Student: Which surface of the target does this minibinder cover?

Tutor: The site to consider is a patch of strands and adjoining loops on a DUF4232 domain-containing protein from Streptomyces. Every structure and outcome here is computed, and none has been confirmed by experiment.

Student: The target sequence is: MSDLYLSMGRKEGAAGSLYWAIQFTNTATTACALRGYPGVSALDTSHHQIGPAATHSGSSYGTVTLAPAHSASAIARTTNGPVGGPCLRTGSYLRIYPPGSRSAALVPAPWKTCSGIFQVGPVNVDGTF

The 93-residue starting binder is: DPEIVEVLELMRRPGVSRRAVKDAMRRALRSAGSREEADQKYEILFHIARNYRDEPDRARIFFQALIEVLEEEGDRERLAQARRDFRELLRRQ

Predicted complex (target, then binder):
Amino acid sequence: MSDLYLSMGRKEGAAGSLYWAIQFTNTATTACALRGYPGVSALDTSHHQIGPAATHSGSSYGTVTLAPAHSASAIARTTNGPVGGPCLRTGSYLRIYPPGSRSAALVPAPWKTCSGIFQVGPVNVDGTF
Amino acid sequence: DPEIVEVLELMRRPGVSRRAVKDAMRRALRSAGSREEADQKYEILFHIARNYRDEPDRARIFFQALIEVLEEEGDRERLAQARRDFRELLRRQ
């Protein structure tokens, strides 16, 4: 159904935050459009949700058109350790709904929400939060 | 991924050369900075290959290039998978 391949991209720490890119690669033979925020939840190995789903944050956004094999990203954010509060247990997957999609993909990722912060920015081609 | 984009740009040209596609795939895989990155590139290439199922001439070029790269790399598991996927695609023709 979906011709988007979802993967984790670059992980970076900065100013007490941990940022991890969620990549969306168009594997169709024609262009597609993405706009807005993915739905993102952390799951354990049994696919049970760990903590609340990500809230929407980050920069303003517009429609991204992806040619075949091109990628966009949405950046997930938490704190780098228990800076403003404790960390939840580390999950095994992120369950990700692309913007406007009712279908999710499970992407292997050892995600740990800390300080009660689990945010995701909008899909963009610049790799920004 | 600019290297994988190059592969697909070649695939859109009339009279696409299998050797040019293979060389572009090899470059894309060799640009990976880690085993994890290389694995992701392979997964992307396999997803693209399956999306050519309604274009059998293009599918043949893409799969044959991919199989040649996998033969050169000695990746026996992925090679077996690519051959199974290609056989399945041909059977539907």
């Amino acid at each position: 159904m979906s011709d988007l391949y979802l993967s984790m991209g670059r992980k970076e720490g900065a100013a007490g935050s941990l940022y991890w890119a969620i990549q969306f690669t168009n594997t169709a033979t024609t262009a597609c459009a993405l706009r807005g925020y993915p739905g993102v939840s952390a799951l354990d190995t049994s696919h049970h949700q760990i903590g609340p789903a990500a809230t929407h944050s980050g920069s303003s956004y517009g429609t991204v058109t992806l040619a075949p094999a091109h990628s966009a990203s949405a950046i997930a954010r938490t704190t780098n350790g228990p800076v403003g509060g404790p960390c939840l247990r580390t999950g095994s997957y992120l369950r990700i709904y692309p913007p406007g999609s009712r279908s999710a993909a499970l992407v292997p990722a050892p995600w740990k929400t800390c300080s009660g912060i689990f945010q995701v920015g909008p899909v963009n081609v610049d790799g920004t939060f | 991924d600019p290297e994988i984009v190059e592969v697909l740009e070649l695939m859109r040209r009339p009279g696409v050369s299998r050797r040019a596609v293979k060389d572009a795939m090899r470059r894309a895989l060799r640009s990976a900075g880690s085993r994890e990155e290389a694995d992701q590139k392979y997964e992307i290439l396999f997803h693209i290959a399956r999306n050519y199922r309604d274009e059998p001439d293009r599918a043949r070029i893409f799969f044959q290039a991919l199989i040649e790269v996998l033969e050169e790399e000695g990746d026996r598991e992925r090679l077996a998978q690519a051959r199974r996927d290609f056989r399945e695609l041909l059977r539907r023709q």

What does that patch offer?

Tutor: The target's strands carry aromatic Tyr5 and small residues such as Thr25 and Ala69, while its loops supply Asp3, Thr27, Thr29 and Pro68. The starting binder has no reliably predicted placement. It is the first working design, and each mutant is built from and compared with the working design of the moment.

Student: What do Q40M and Y52F do together?

Tutor: They are predicted to be neutral and are not kept. Both make binder helix 3 less polar, but the placement stays uncertain, leaving no contacts to interpret.

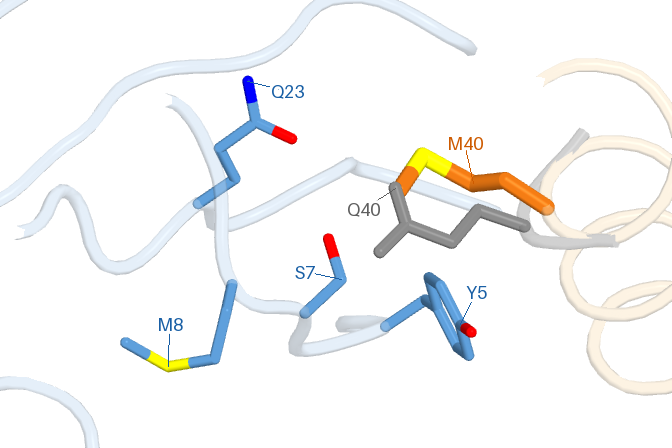
Q40M is shown with target Tyr5, Ser7, Met8 and Gln23, with the old side chain gray, the new one orange and target residues blue. Here and below, any dashes link polar atoms that lie close in one sampled model; the description keeps to bonds found in a majority of the models.

Student: What about N51Y?

Tutor: Predicted binding is weaker. An aromatic ring replaces a small amide on helix 3, but neither version docks reliably enough to show why that hurts.

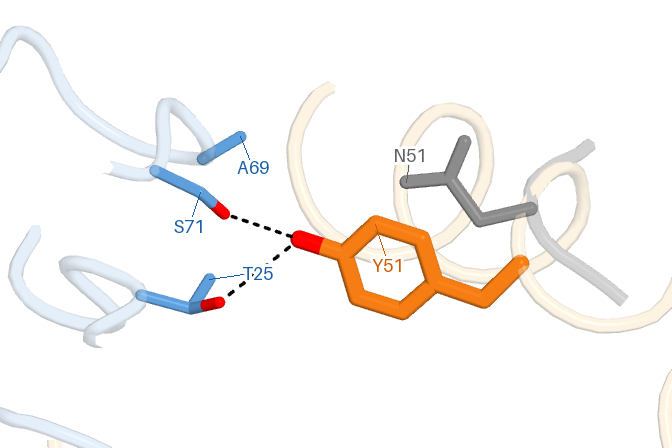
N51Y appears with target Thr25, Ala69 and Ser71, the old binder overlaid on the new pose.

Student: And L8R with N51S?

Tutor: This mutant comes out behind in the prediction. Helix 1 gains a charge and helix 3 a shorter polar side chain. With the pose still unsettled, neither change can be singled out.

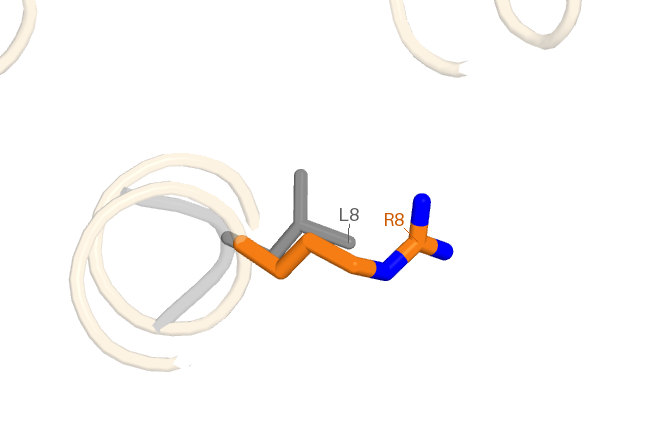
L8R is shown with the old binder overlaid on the new pose.

Student: How does H47K fare?

Tutor: It gives a predicted gain and becomes the working design. A credible pose emerges, in which binder Lys47, on helix 3, lies against target Tyr5 and Thr27 and hydrogen bonds to the backbone of target Ser2. Lysine's flexible carbon chain and terminal amine may allow a reach that histidine lacks.

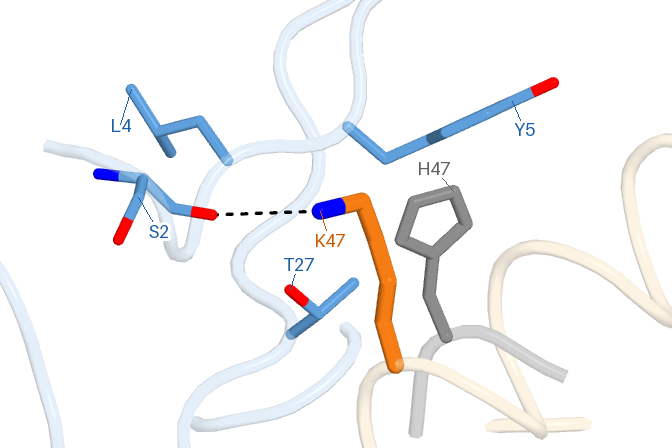
H47K is shown with target Ser2, Leu4, Tyr5 and Thr27.

Student: What happens with D1L and I44M?

Tutor: There is a large predicted loss. Beforehand, binder Asp1 grazes target Ala69 and Ser71, and binder Ile44 rests on target Tyr5 and Thr25. Afterwards, no dependable pose remains. Flexible methionine may fit less well than branched isoleucine, though either change could be responsible.

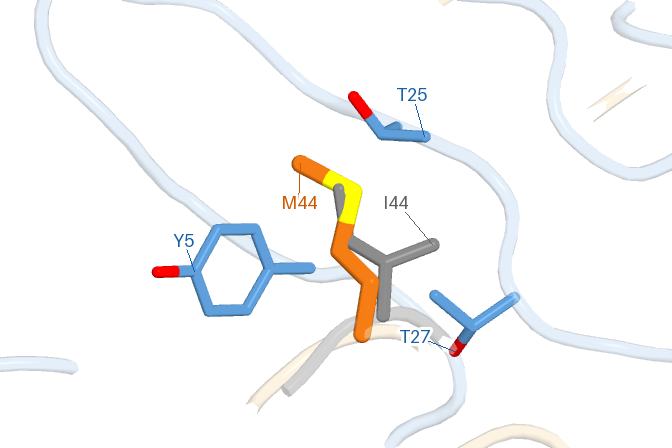
I44M is shown with target Tyr5, Thr25 and Thr27.

Student: And Q40N with I48L?

Tutor: Predicted binding is stronger, and both carry forward. Binder Gln40 lies against target Tyr5; the shorter Asn40 also hydrogen bonds to it and touches target Ser7. Binder Leu48 rests on target Thr27, as isoleucine does.

Elsewhere, binder Asp1 gains a backbone-to-backbone hydrogen bond with target Ala69, and binder Asn51 replaces binder Tyr52 against target Thr29. Hydrogen bonds from binder Glu43 to target Tyr5 and from binder Lys47 to target Ser2 disappear. The shorter amide may suit the tyrosine better, but the two changes share the credit.

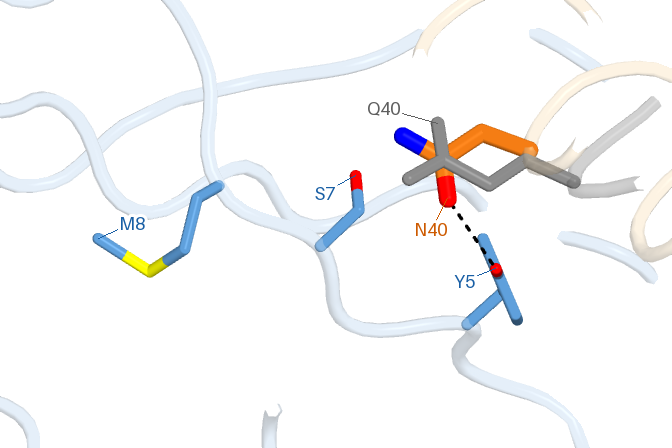
Q40N is shown with target Tyr5, Ser7 and Met8.

Student: What does R58K do?

Tutor: The prediction is essentially unchanged, so Arg58 stays. Both side chains are positive, and neither maintains contact with the target from helix 4.

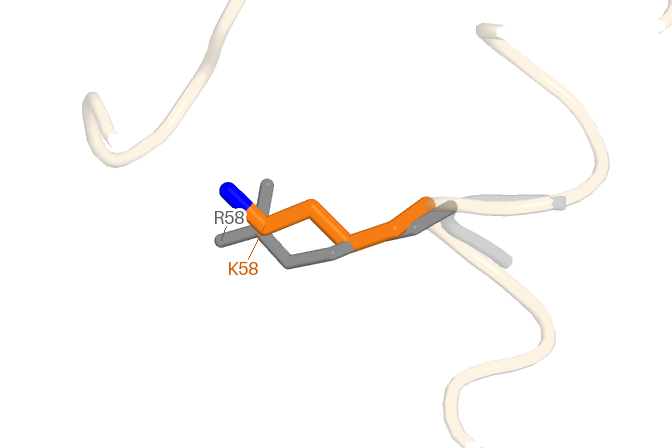
R58K is shown with no target residue close enough to draw.

Student: What about F62L?

Tutor: It brings a large predicted gain and joins the working design. Neither residue at this helix 4 position steadily touches the target, although binder Tyr52 takes the contact with target Thr29 back from binder Asn51. The smaller leucine might let the helices settle differently, but the contacts do not explain so large an effect.

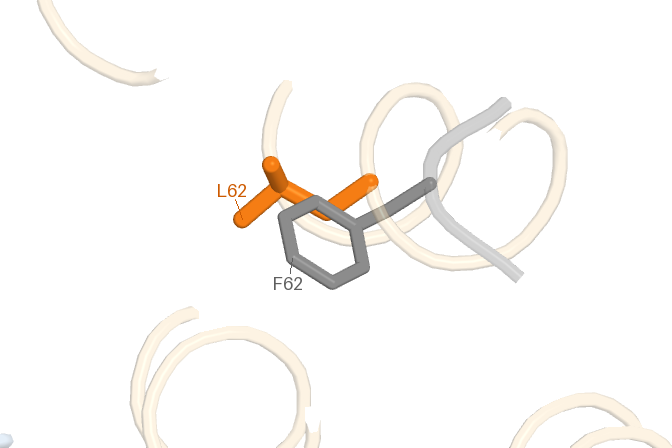
F62L is shown in close-up on the binder.

Student: How does E43Q fare?

Tutor: Predicted binding is far weaker. Glutamate and glutamine both lie against target Tyr5, but binder Asp1 loses its backbone bond to target Ala69, which binder Leu8 now touches. The two side chains are similar in shape, suggesting that the negative charge matters on helix 3.

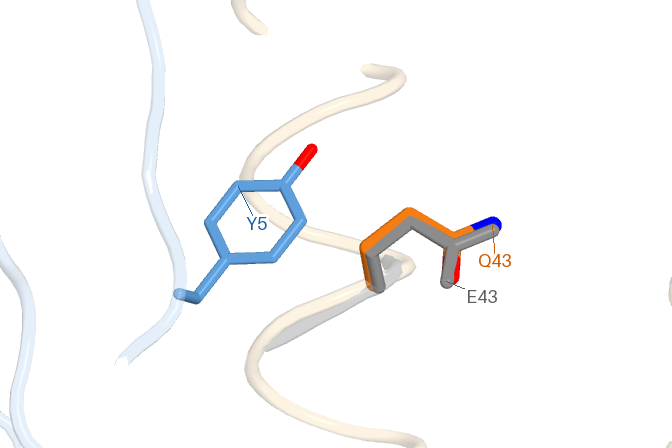
E43Q is shown with target Tyr5.

Student: And L70A with A80S?

Tutor: The pair is predicted to be neutral and is left out. These positions on helices 4 and 5 have no lasting target contact before or after.

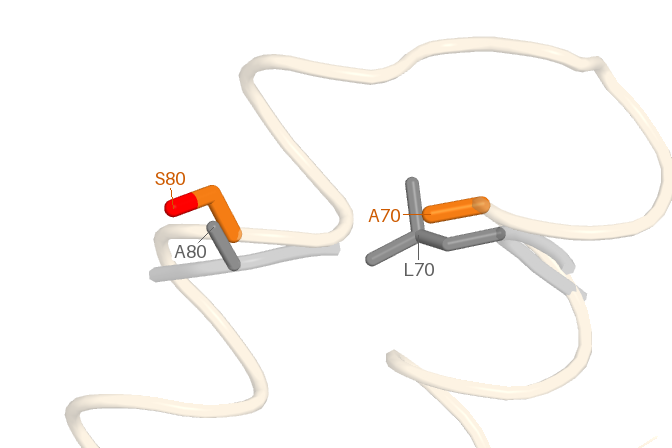
L70A and A80S are shown on the binder.

Student: What do I4L and L8A do?

Tutor: They come out level in the prediction, so the working design stands. On helix 1, Leu4 only brushes target Ala69, where Ile4 sits against it, and Ala8 retains leucine's contact with target Pro68. Binder Asp1 also loses its backbone bond, so this edge seems to tolerate looser contact.

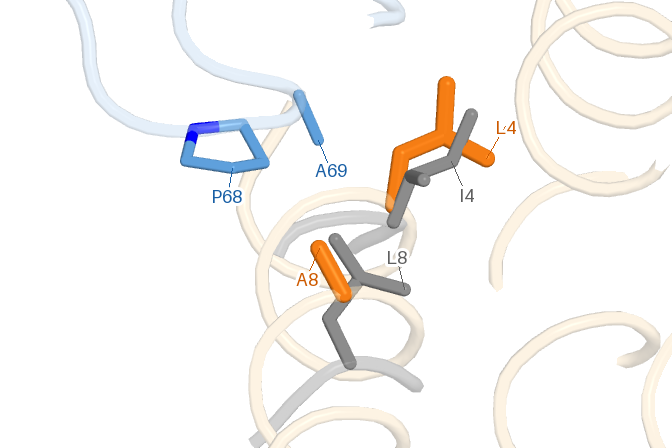
I4L and L8A are shown with target Pro68 and Ala69.

Student: What about L48F?

Tutor: It is predicted to be deleterious. Binder Leu48 touches target Thr27, while phenylalanine also reaches target Pro68 and Ala69. The rigid ring may fit awkwardly between these loops: touching more of the target need not mean fitting it better.

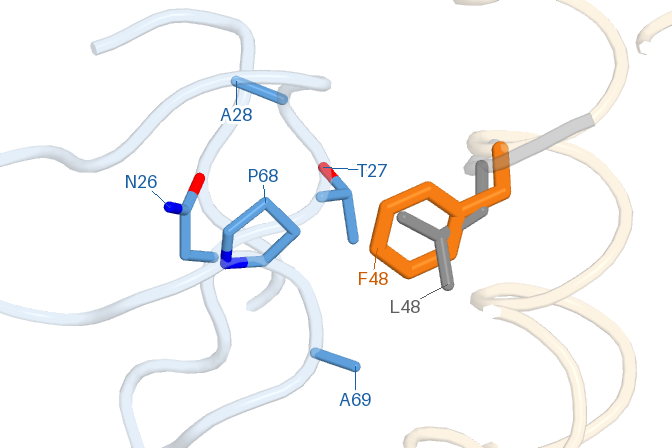
L48F is shown with target Asn26, Thr27, Ala28, Pro68 and Ala69.

Student: And L48P?

Tutor: That mutant falls far behind in the prediction. The contact with target Thr27 vanishes and the binder docks differently. Proline lacks the backbone amide hydrogen that a helix uses, so it probably distorts helix 3.

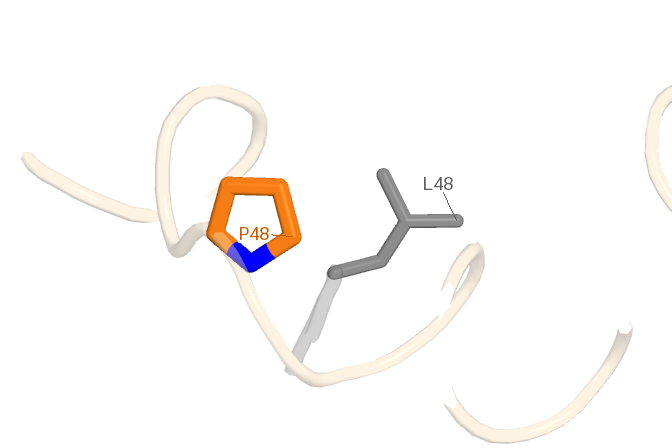
L48P is shown with the old binder overlaid on the new pose.

Student: What does E77A do?

Tutor: Predicted binding is about the same, and Glu77 stays. With or without its charge, this helix 5 position makes no persistent target contact.

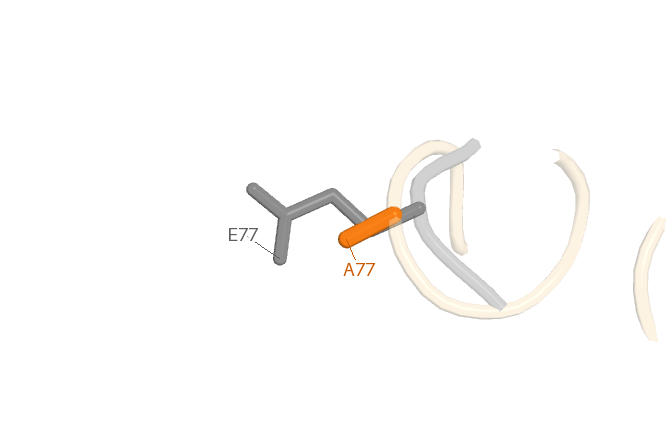
E77A is shown in close-up on the binder.

Student: How does I44V fare?

Tutor: The predicted loss is large. Binder Ile44 spans target Tyr5, Thr25 and Thr27, whereas valine, one carbon smaller, no longer reaches Thr25. Together with the earlier mutant containing methionine, this suggests that both length and shape matter here.

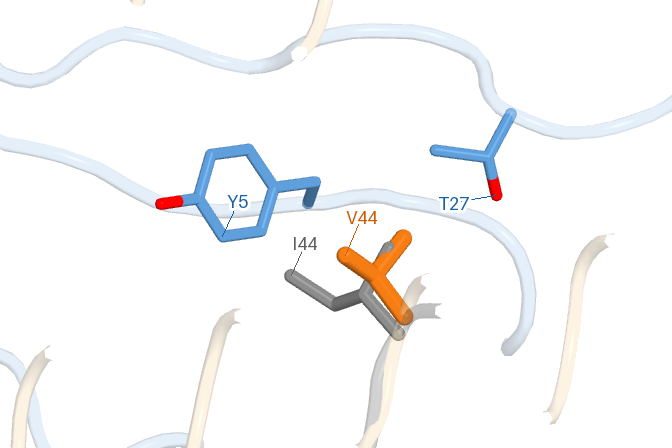
I44V appears with target Tyr5 and Thr27, the old binder overlaid on the new pose.

Student: What about D1N?

Tutor: It is predicted to be neutral and is not adopted. The backbone bond to target Ala69 gives way to glancing contacts with target Thr25, Ala69 and Ser71. Binder Leu8 gains contact with that alanine, perhaps compensating.

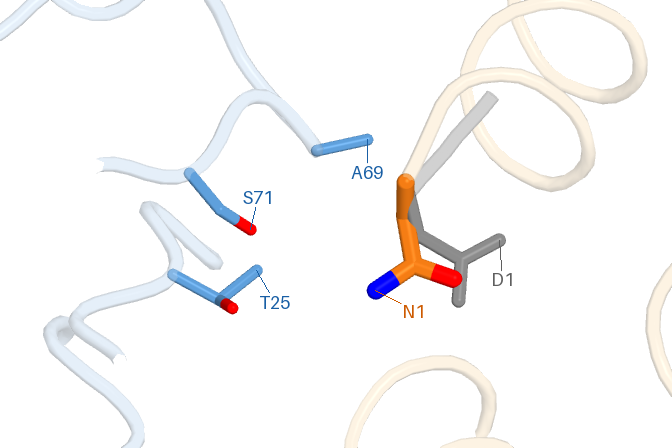
D1N is shown with target Thr25, Ala69 and Ser71.

Student: And R78L?

Tutor: Predicted binding is much weaker. Neither side chain on helix 5 holds a target contact, so the interface offers no explanation. Replacing a charge with a hydrophobic group might disturb the binder's own fold.

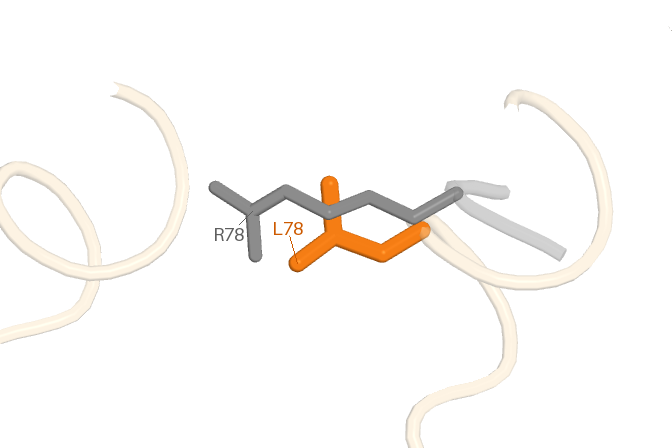
R78L is shown with the old binder overlaid on the new pose.

Student: What does Y52F do alone?

Tutor: It produces a predicted loss. Both rings rest on target Thr29, so the hydroxyl seems to contribute something the contacts do not reveal. The earlier neutral result with Q40M comes from a binder with no settled pose, where the hydroxyl may have no such role.

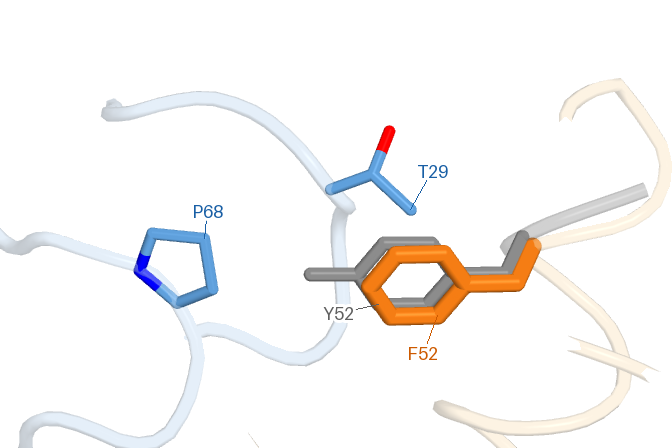
Y52F is shown with target Thr29 and Pro68.

Student: Which design is best overall?

Tutor: The one carrying Q40N, H47K, I48L and F62L comes out far ahead of the start in the prediction, with a confidently modelled interface. Its sequence is: DPEIVEVLELMRRPGVSRRAVKDAMRRALRSAGSREEADNKYEILFKLARNYRDEPDRARILFQALIEVLEEEGDRERLAQARRDFRELLRRQ

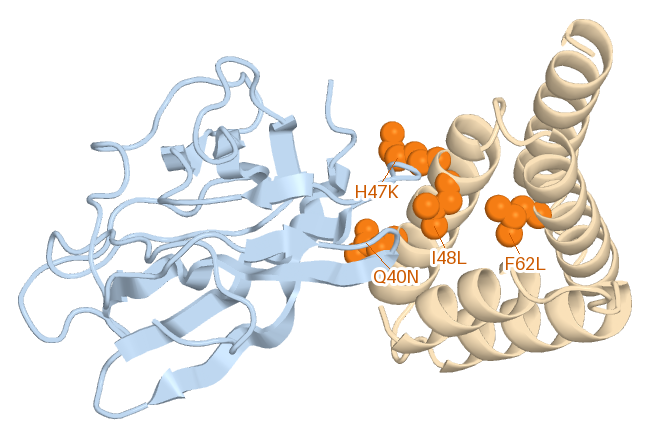
The final complex shows the target in pale blue and the binder in pale orange, with side chains that differ from the start as orange spheres.

Student: So what does this target want from a binder?

Tutor: The predictions favor a helix laid across target Tyr5, Thr25 and Thr27, with binder Ile44 spanning them. Around the target's tyrosine, they favor a short hydrogen-bonding amide at binder position 40, negative glutamate at 43 and long, flexible lysine at 47. Farther along, aliphatic binder Leu48 covers target Thr27, binder Asn51 hydrogen bonds to target Asp3 and the Thr27 backbone, and binder Tyr52 meets target Thr29. The support for Asn40 and Leu48 over the starting residues comes only as a pair.

Binder Asp1, Ile4, Val5 and Leu8 cover target Pro68 through His70, an edge that appears more forgiving. Away from the interface, the predictions prefer binder Leu62 to phenylalanine and Arg78 to leucine. At the interface, they argue against shortening binder Ile44, neutralizing Glu43, putting phenylalanine or proline at position 48, or removing the hydroxyl of Tyr52.